How do you grip a stretch of β-strand? Its backbone polar groups need partners once they leave water, and the side chains around it mix histidines, hydrocarbon and charge. That is the problem posed by this site on the Tol-pal system-associated acyl-CoA thioesterase from Alphaproteobacteria, and our binder is a nanobody. Every structure and every change in binding here is a computer prediction, not an observation.

The target sequence is: MDSAAAAFGDRSAAACDLPRAGAGRVSRHHFPVRIYYEDTDFSGNVYHAAYLKFFERGRTEFLRAEGIHHAELAGQGIAFAVRSMEIAFDGAAHIDDLLTVTTEVAAVTGARLTLTQTILRGETVLTRASVVVAAIKTSGGPARLPKAVLERFAPAR

The starting nanobody is: QVQLQESGGGLVQPGGSLRLSCAASGRTDDIIAMGWFRQAPGKGREFVASILLSGNIRDYTDSVKGRFTISRDNAKNTMYLQMNNLKPEDTATYYCARLASFSSGTPPESAVHWGQGTQVTVSS

Modelled complex:
């Protein structure tokens, strides 16, 4: 039996010498989602489409924790739209599970925010996603990311 | 509903140590994260430390990093704050709290439920 965990040694000396990144603070957000009967299908598993809703709640609460509120942006004529999602389903969730949605920023441009998201039960990863979010005008058409978003997540300097 | 009770505060000289405890009772089965906040006289509450109970992931405000350690005893539903190398600036009422979410690097704005508080005074 090959133990992959034993193959990667705990070597910290080289990591201690690395320059500290000048980018903004790494922020991984954890949001709880309780599974209800409505989230499951006849198989007893959480239906695949439900995970999209959990990811969305996670993104909304992540932005709220950073001081970015959808309703306030809409009052400024700006909304977010998901441009794309890539999702891998690695395990099932069931009624009464307490899941955690994680969200962290993978990349920021002038127009797009790329987020890495996972759904966990305890420490077990059940679902992983990469999500590209774009700013749009509520009147229609593309927008640049709000200044507040860029200031929060763009690399320092 | 959950009830949170802090203990372990007191008077200590600069450079000393204290360990605060927060006992959780009642409905605790949906708690994912806990934290410590503090409030000095005439100031608002400020974030000190948080812990995500799954995986024991911890976050700290910059002024306490390396001196304070948050931890949890799963068997006792008790969270701890070990405070070492205490400074007069650490004087405050310390509150434990149940958090709605957890984020490393971003202090929570508020909490779902608060304890009653325990006084820590650091003075010569």

Numbering runs sequentially along each chain, with no antibody scheme. Mutations are always in the nanobody, and each design is compared with the parent sequence, the best one so far.

We begin with L52→D, S54→Y, S101→L and E109→D. In CDR2, L52 rests against target H30 and S54 hydrogen-bonds to the backbone of target G122. In CDR3, S101 hydrogen-bonds to target H29 and lies against it and F31, while E109 grazes target R64 and A65. In terms of predicted binding, this is a large step backward. No reliable pose emerges, and we cannot apportion blame among the mutations.

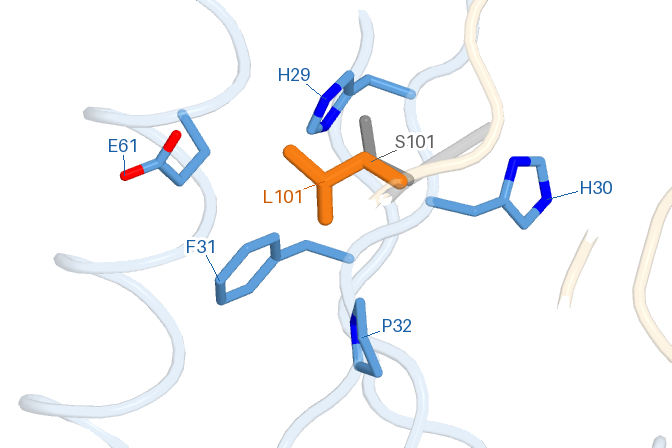
S101→L overlaid on the parent pose near target H29, H30 and F31, with the old side chain gray, the new one orange and target residues blue. The close-ups each come from a single predicted structure, whose polar contacts are dashed; the description keeps to bonds found in a majority of the models.

Now take S54→H alone, replacing the serine that bonds to target G122. The modelled interaction benefits, and we carry the mutation forward. Histidine lies against G122, so a broader contact apparently outweighs the lost hydrogen bond.

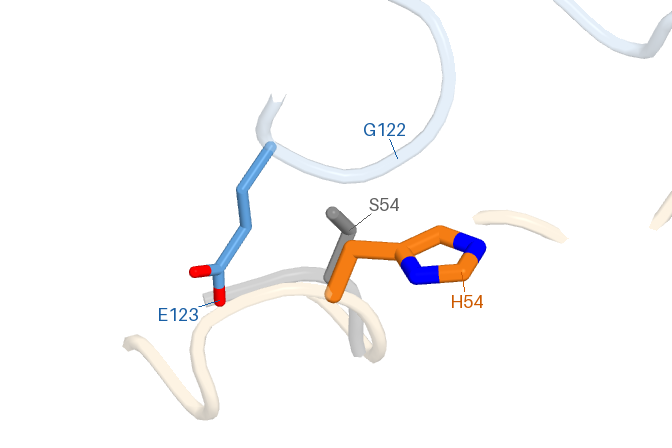
S54→H beside target G122 and E123.

Next come A100→M, F102→W, S104→R and P107→K, all in CDR3. A100 brushes target F31 and P32, F102 lies on target H30 and hydrogen-bonds to it through its backbone, S104's backbone bonds to target S27, and P107 has no steady partner. For binding, the set is predicted to be beneficial, and it joins the parent sequence. The pose shifts. W102 keeps the H30 contacts, R104 adds packing against S27, and M100 and K107 just reach target E61 and A65, respectively. Extra contact area may help, but this design cannot say whose.

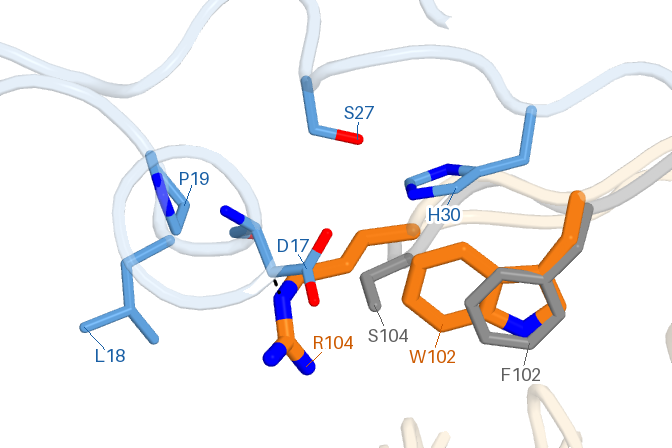
F102→W and S104→R with target D17, P19, S27 and H30.

W102→H changes the ring that sits on target H30. Predicted affinity is sharply reduced, and no dependable pose remains. Histidine could make the same backbone bonds, so the likely loss is the larger, more hydrophobic face that phenylalanine and tryptophan both offer.

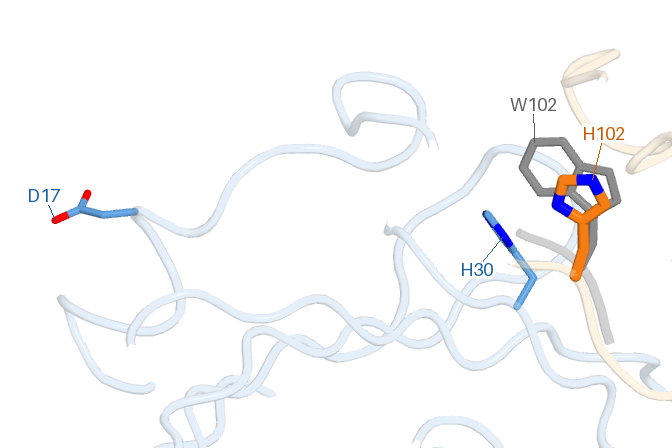
W102→H with target D17 and H30.

L52→T alters another side chain resting on target H30. Computed affinity stands far below that of the parent sequence, with no convincing pose. Threonine is shorter and more polar, and probably cannot cover the histidine as leucine does.

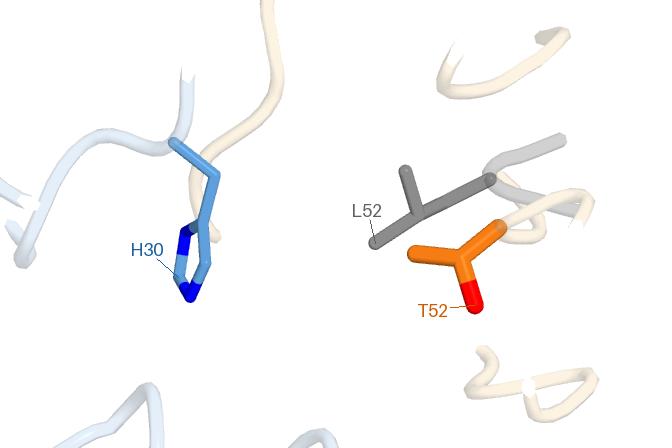
L52→T next to target H30.

Now we try S101→L by itself, at the serine that bonds to target H29 and touches F31. In terms of modelled binding, this is a big step back, and the complex has no trustworthy arrangement. Leucine lacks the hydroxyl and probably crowds a snug spot.

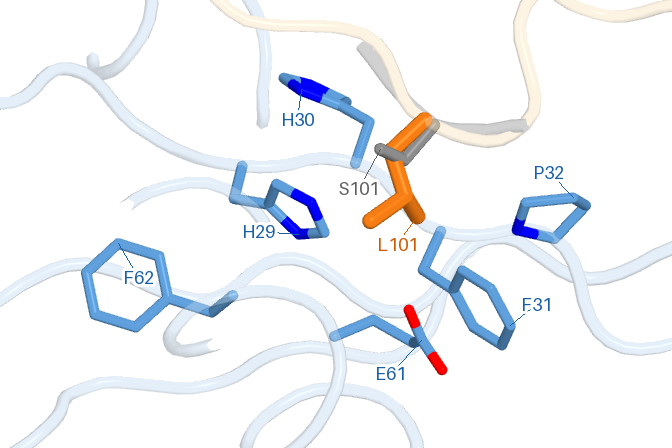
S101→L overlaid on the parent pose, among target H29, H30, F31 and P32.

R104→S restores the original serine where arginine lies against target S27 and bonds to it through its backbone. The predicted interaction suffers. The backbone bond survives but the packing goes, suggesting that the long side chain contributes in this parent sequence.

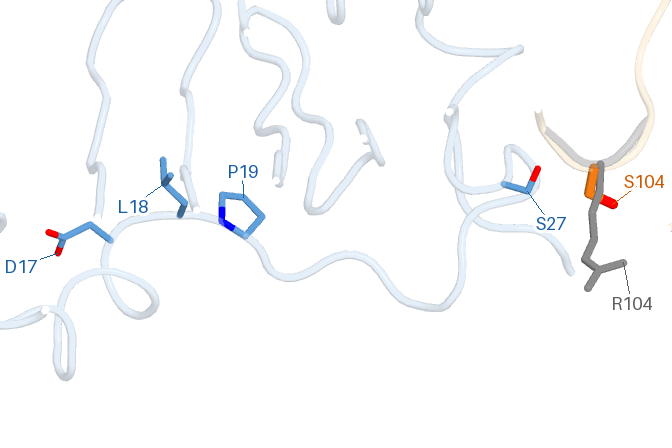
R104→S near target D17, P19 and S27.

S103→W replaces a serine that sits against target H29. For binding, it is predicted to be severely detrimental, leaving no credible pose. The indole is probably too bulky for this close approach to the strand.

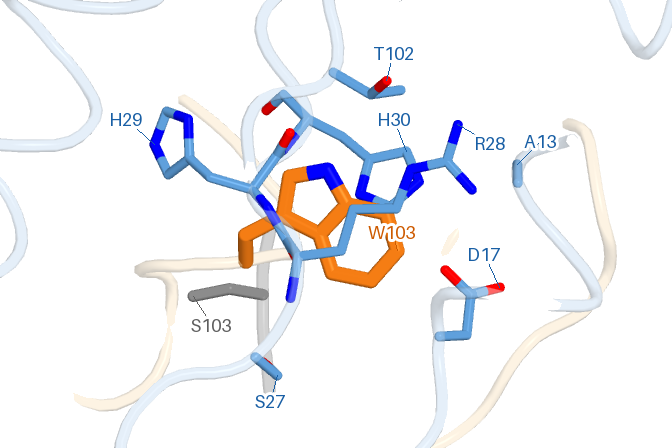
S103→W overlaid on the parent pose, with target S27, R28, H29 and H30.

Consider D30→H, I32→M, L52→N and S103→Q together. In CDR1, D30 skims target R34 and L98, while I32 nestles against target H30, F31, P32 and L98. L52 and S103 meet target H30 and H29, respectively. Expected affinity is greatly reduced, and no reliable pose is found. Another polar residue at 52 is a plausible culprit, but nothing here isolates it.

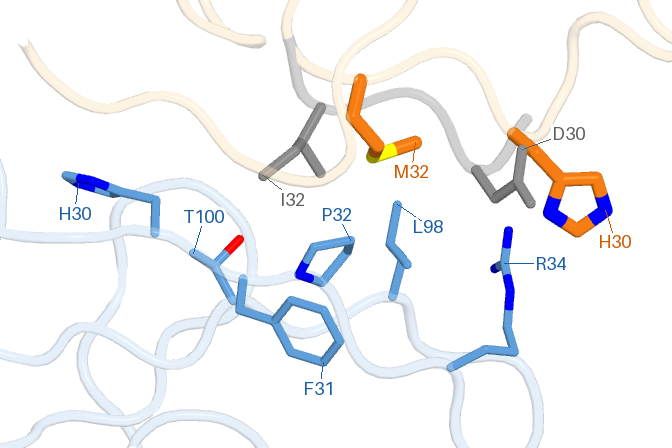
I32→M and D30→H overlaid on the parent pose, facing target P32, R34 and L98.

G55→L adds a side chain in CDR2, where glycine's backbone hydrogen-bonds to target E123. Predicted affinity stands above that of the parent sequence, so we keep it. Leucine lies against E123 in place of that bond, and binder H54 now touches and hydrogen-bonds to target T100, although W102 loses one of its bonds to target H30. The likely gain is a closer fit of CDR2 as a whole.

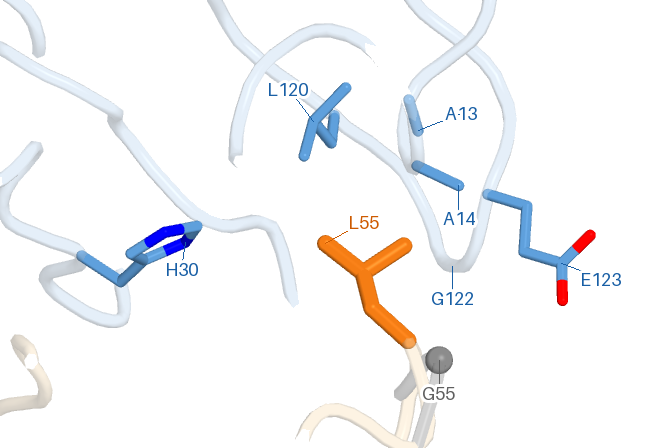
G55→L with target L120, G122 and E123.

D29→P changes a CDR1 aspartate that holds target R34 through a salt bridge and a backbone hydrogen bond. In terms of computed binding, it is a step backward. Proline, with neither charge nor backbone NH, makes no steady contact. Binder D30 takes over the salt bridge and I32 gains contact with target F31, which may cushion the loss.

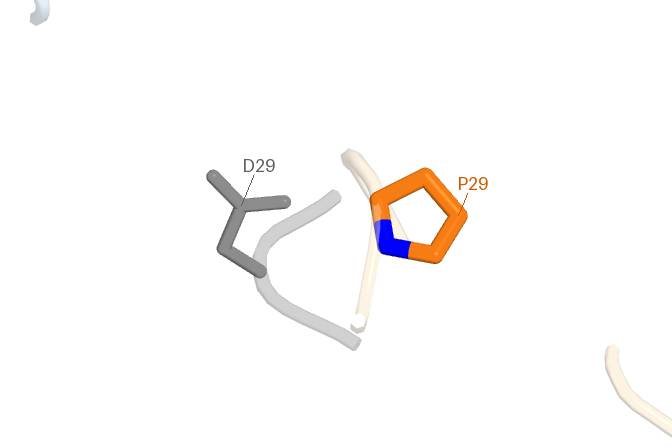
D29→P, with the earlier binder overlaid on the new pose and no target residue near enough to draw.

The next design combines I32→T, I57→V, S101→D and R104→I. I32 lies against target H30, P32 and L98, I57 in CDR2 against target D17, and S101 bonds to target H29. R104 by now only grazes target D17, P19 and S27. The modelled interaction suffers badly, with no dependable pose. Polarity at 32 or a buried charge at 101 could be responsible, but the effects are entangled.

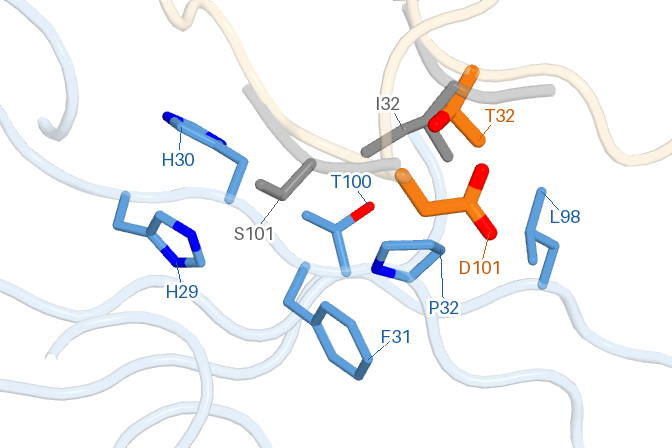
S101→D and I32→T overlaid on the parent pose, with target H29, F31, P32 and L98.

I57→V alone trims a carbon from the side chain touching target D17. For binding, it is predicted to be about neutral, and the parent sequence stays. Valine scarcely reaches D17, while W102 regains its lost bond to target H30. Either the D17 contact matters little or the two changes offset each other.

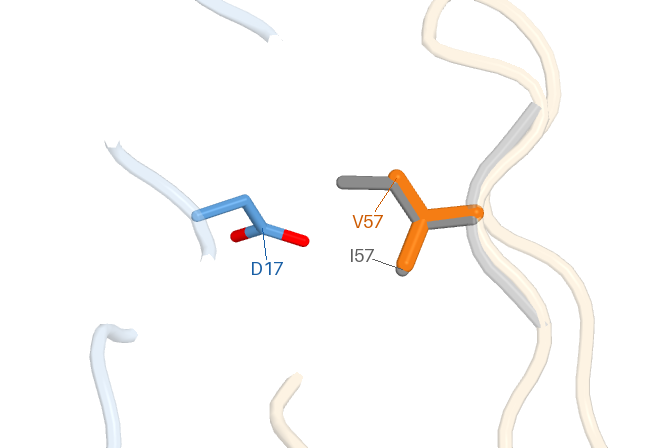
I57→V beside target D17.

Now take D29→E, D30→L, I32→L and S103→P. D29 pairs with target R34, D30 brushes target R34 and L98, I32 covers target H30, P32 and L98, and S103 lightly touches target S27, R28 and H29. Predicted affinity is much reduced, and no convincing pose appears. Proline might distort CDR3, or CDR1 might need its exact side-chain shapes; we cannot tell.

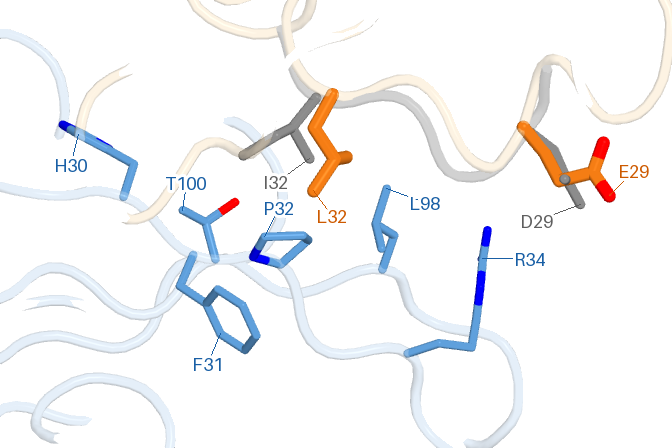
I32→L and D29→E overlaid on the parent pose, near target P32, R34 and L98.

I32→A shortens the side chain spanning target H30, P32 and L98. Computed affinity stands far below that of the parent sequence. Alanine reaches only P32, and the pose shifts: D29 loses its salt bridge, and H54 its packing on target T100 and G122. New contacts, including a salt bridge from K107 to target E66, do not compensate. Isoleucine seems to brace the wider interface.

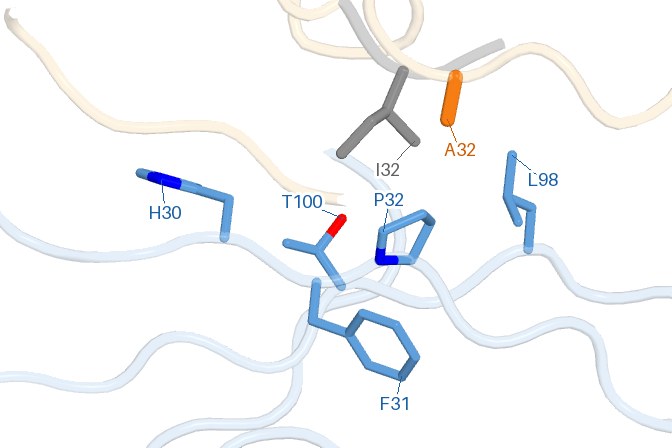
I32→A with target H30, P32 and L98.

The best design therefore carries S54→H, G55→L, A100→M, F102→W, S104→R and P107→K. It is predicted to bind far better than the start, with a confidently modelled interface.

Its sequence is: QVQLQESGGGLVQPGGSLRLSCAASGRTDDIIAMGWFRQAPGKGREFVASILLHLNIRDYTDSVKGRFTISRDNAKNTMYLQMNNLKPEDTATYYCARLMSWSRGTKPESAVHWGQGTQVTVSS

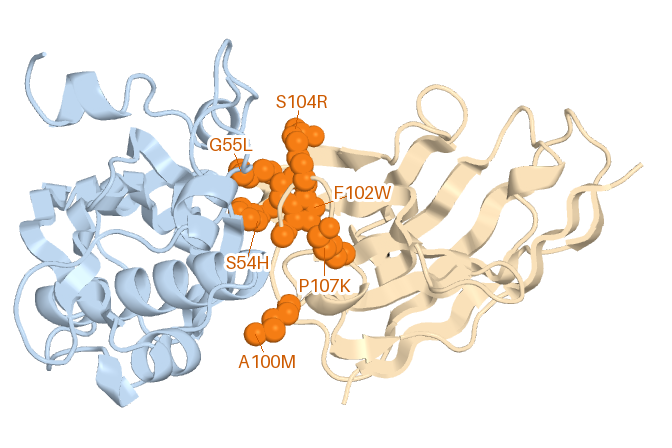
The final complex, target pale blue and nanobody pale orange, with side chains that differ from the start as orange spheres.

So what does this target want? The predictions favor surrounding its H30 and P32 with sizeable hydrophobic side chains: isoleucine at binder position 32, leucine at 52 and a large aromatic at 102, whose backbone bonds to the strand. They favor serine at 101 and 103, beside target H29, and aspartate at 29 to meet target R34. In CDR2, histidine at 54 and leucine at 55 extend the contact over target T100, G122 and E123. Arginine at 104 helped where it was tested, and 57 accepts either isoleucine or valine. The predictions argue against smaller or more polar residues around target H30, bulk at 101 or 103, and proline at 29.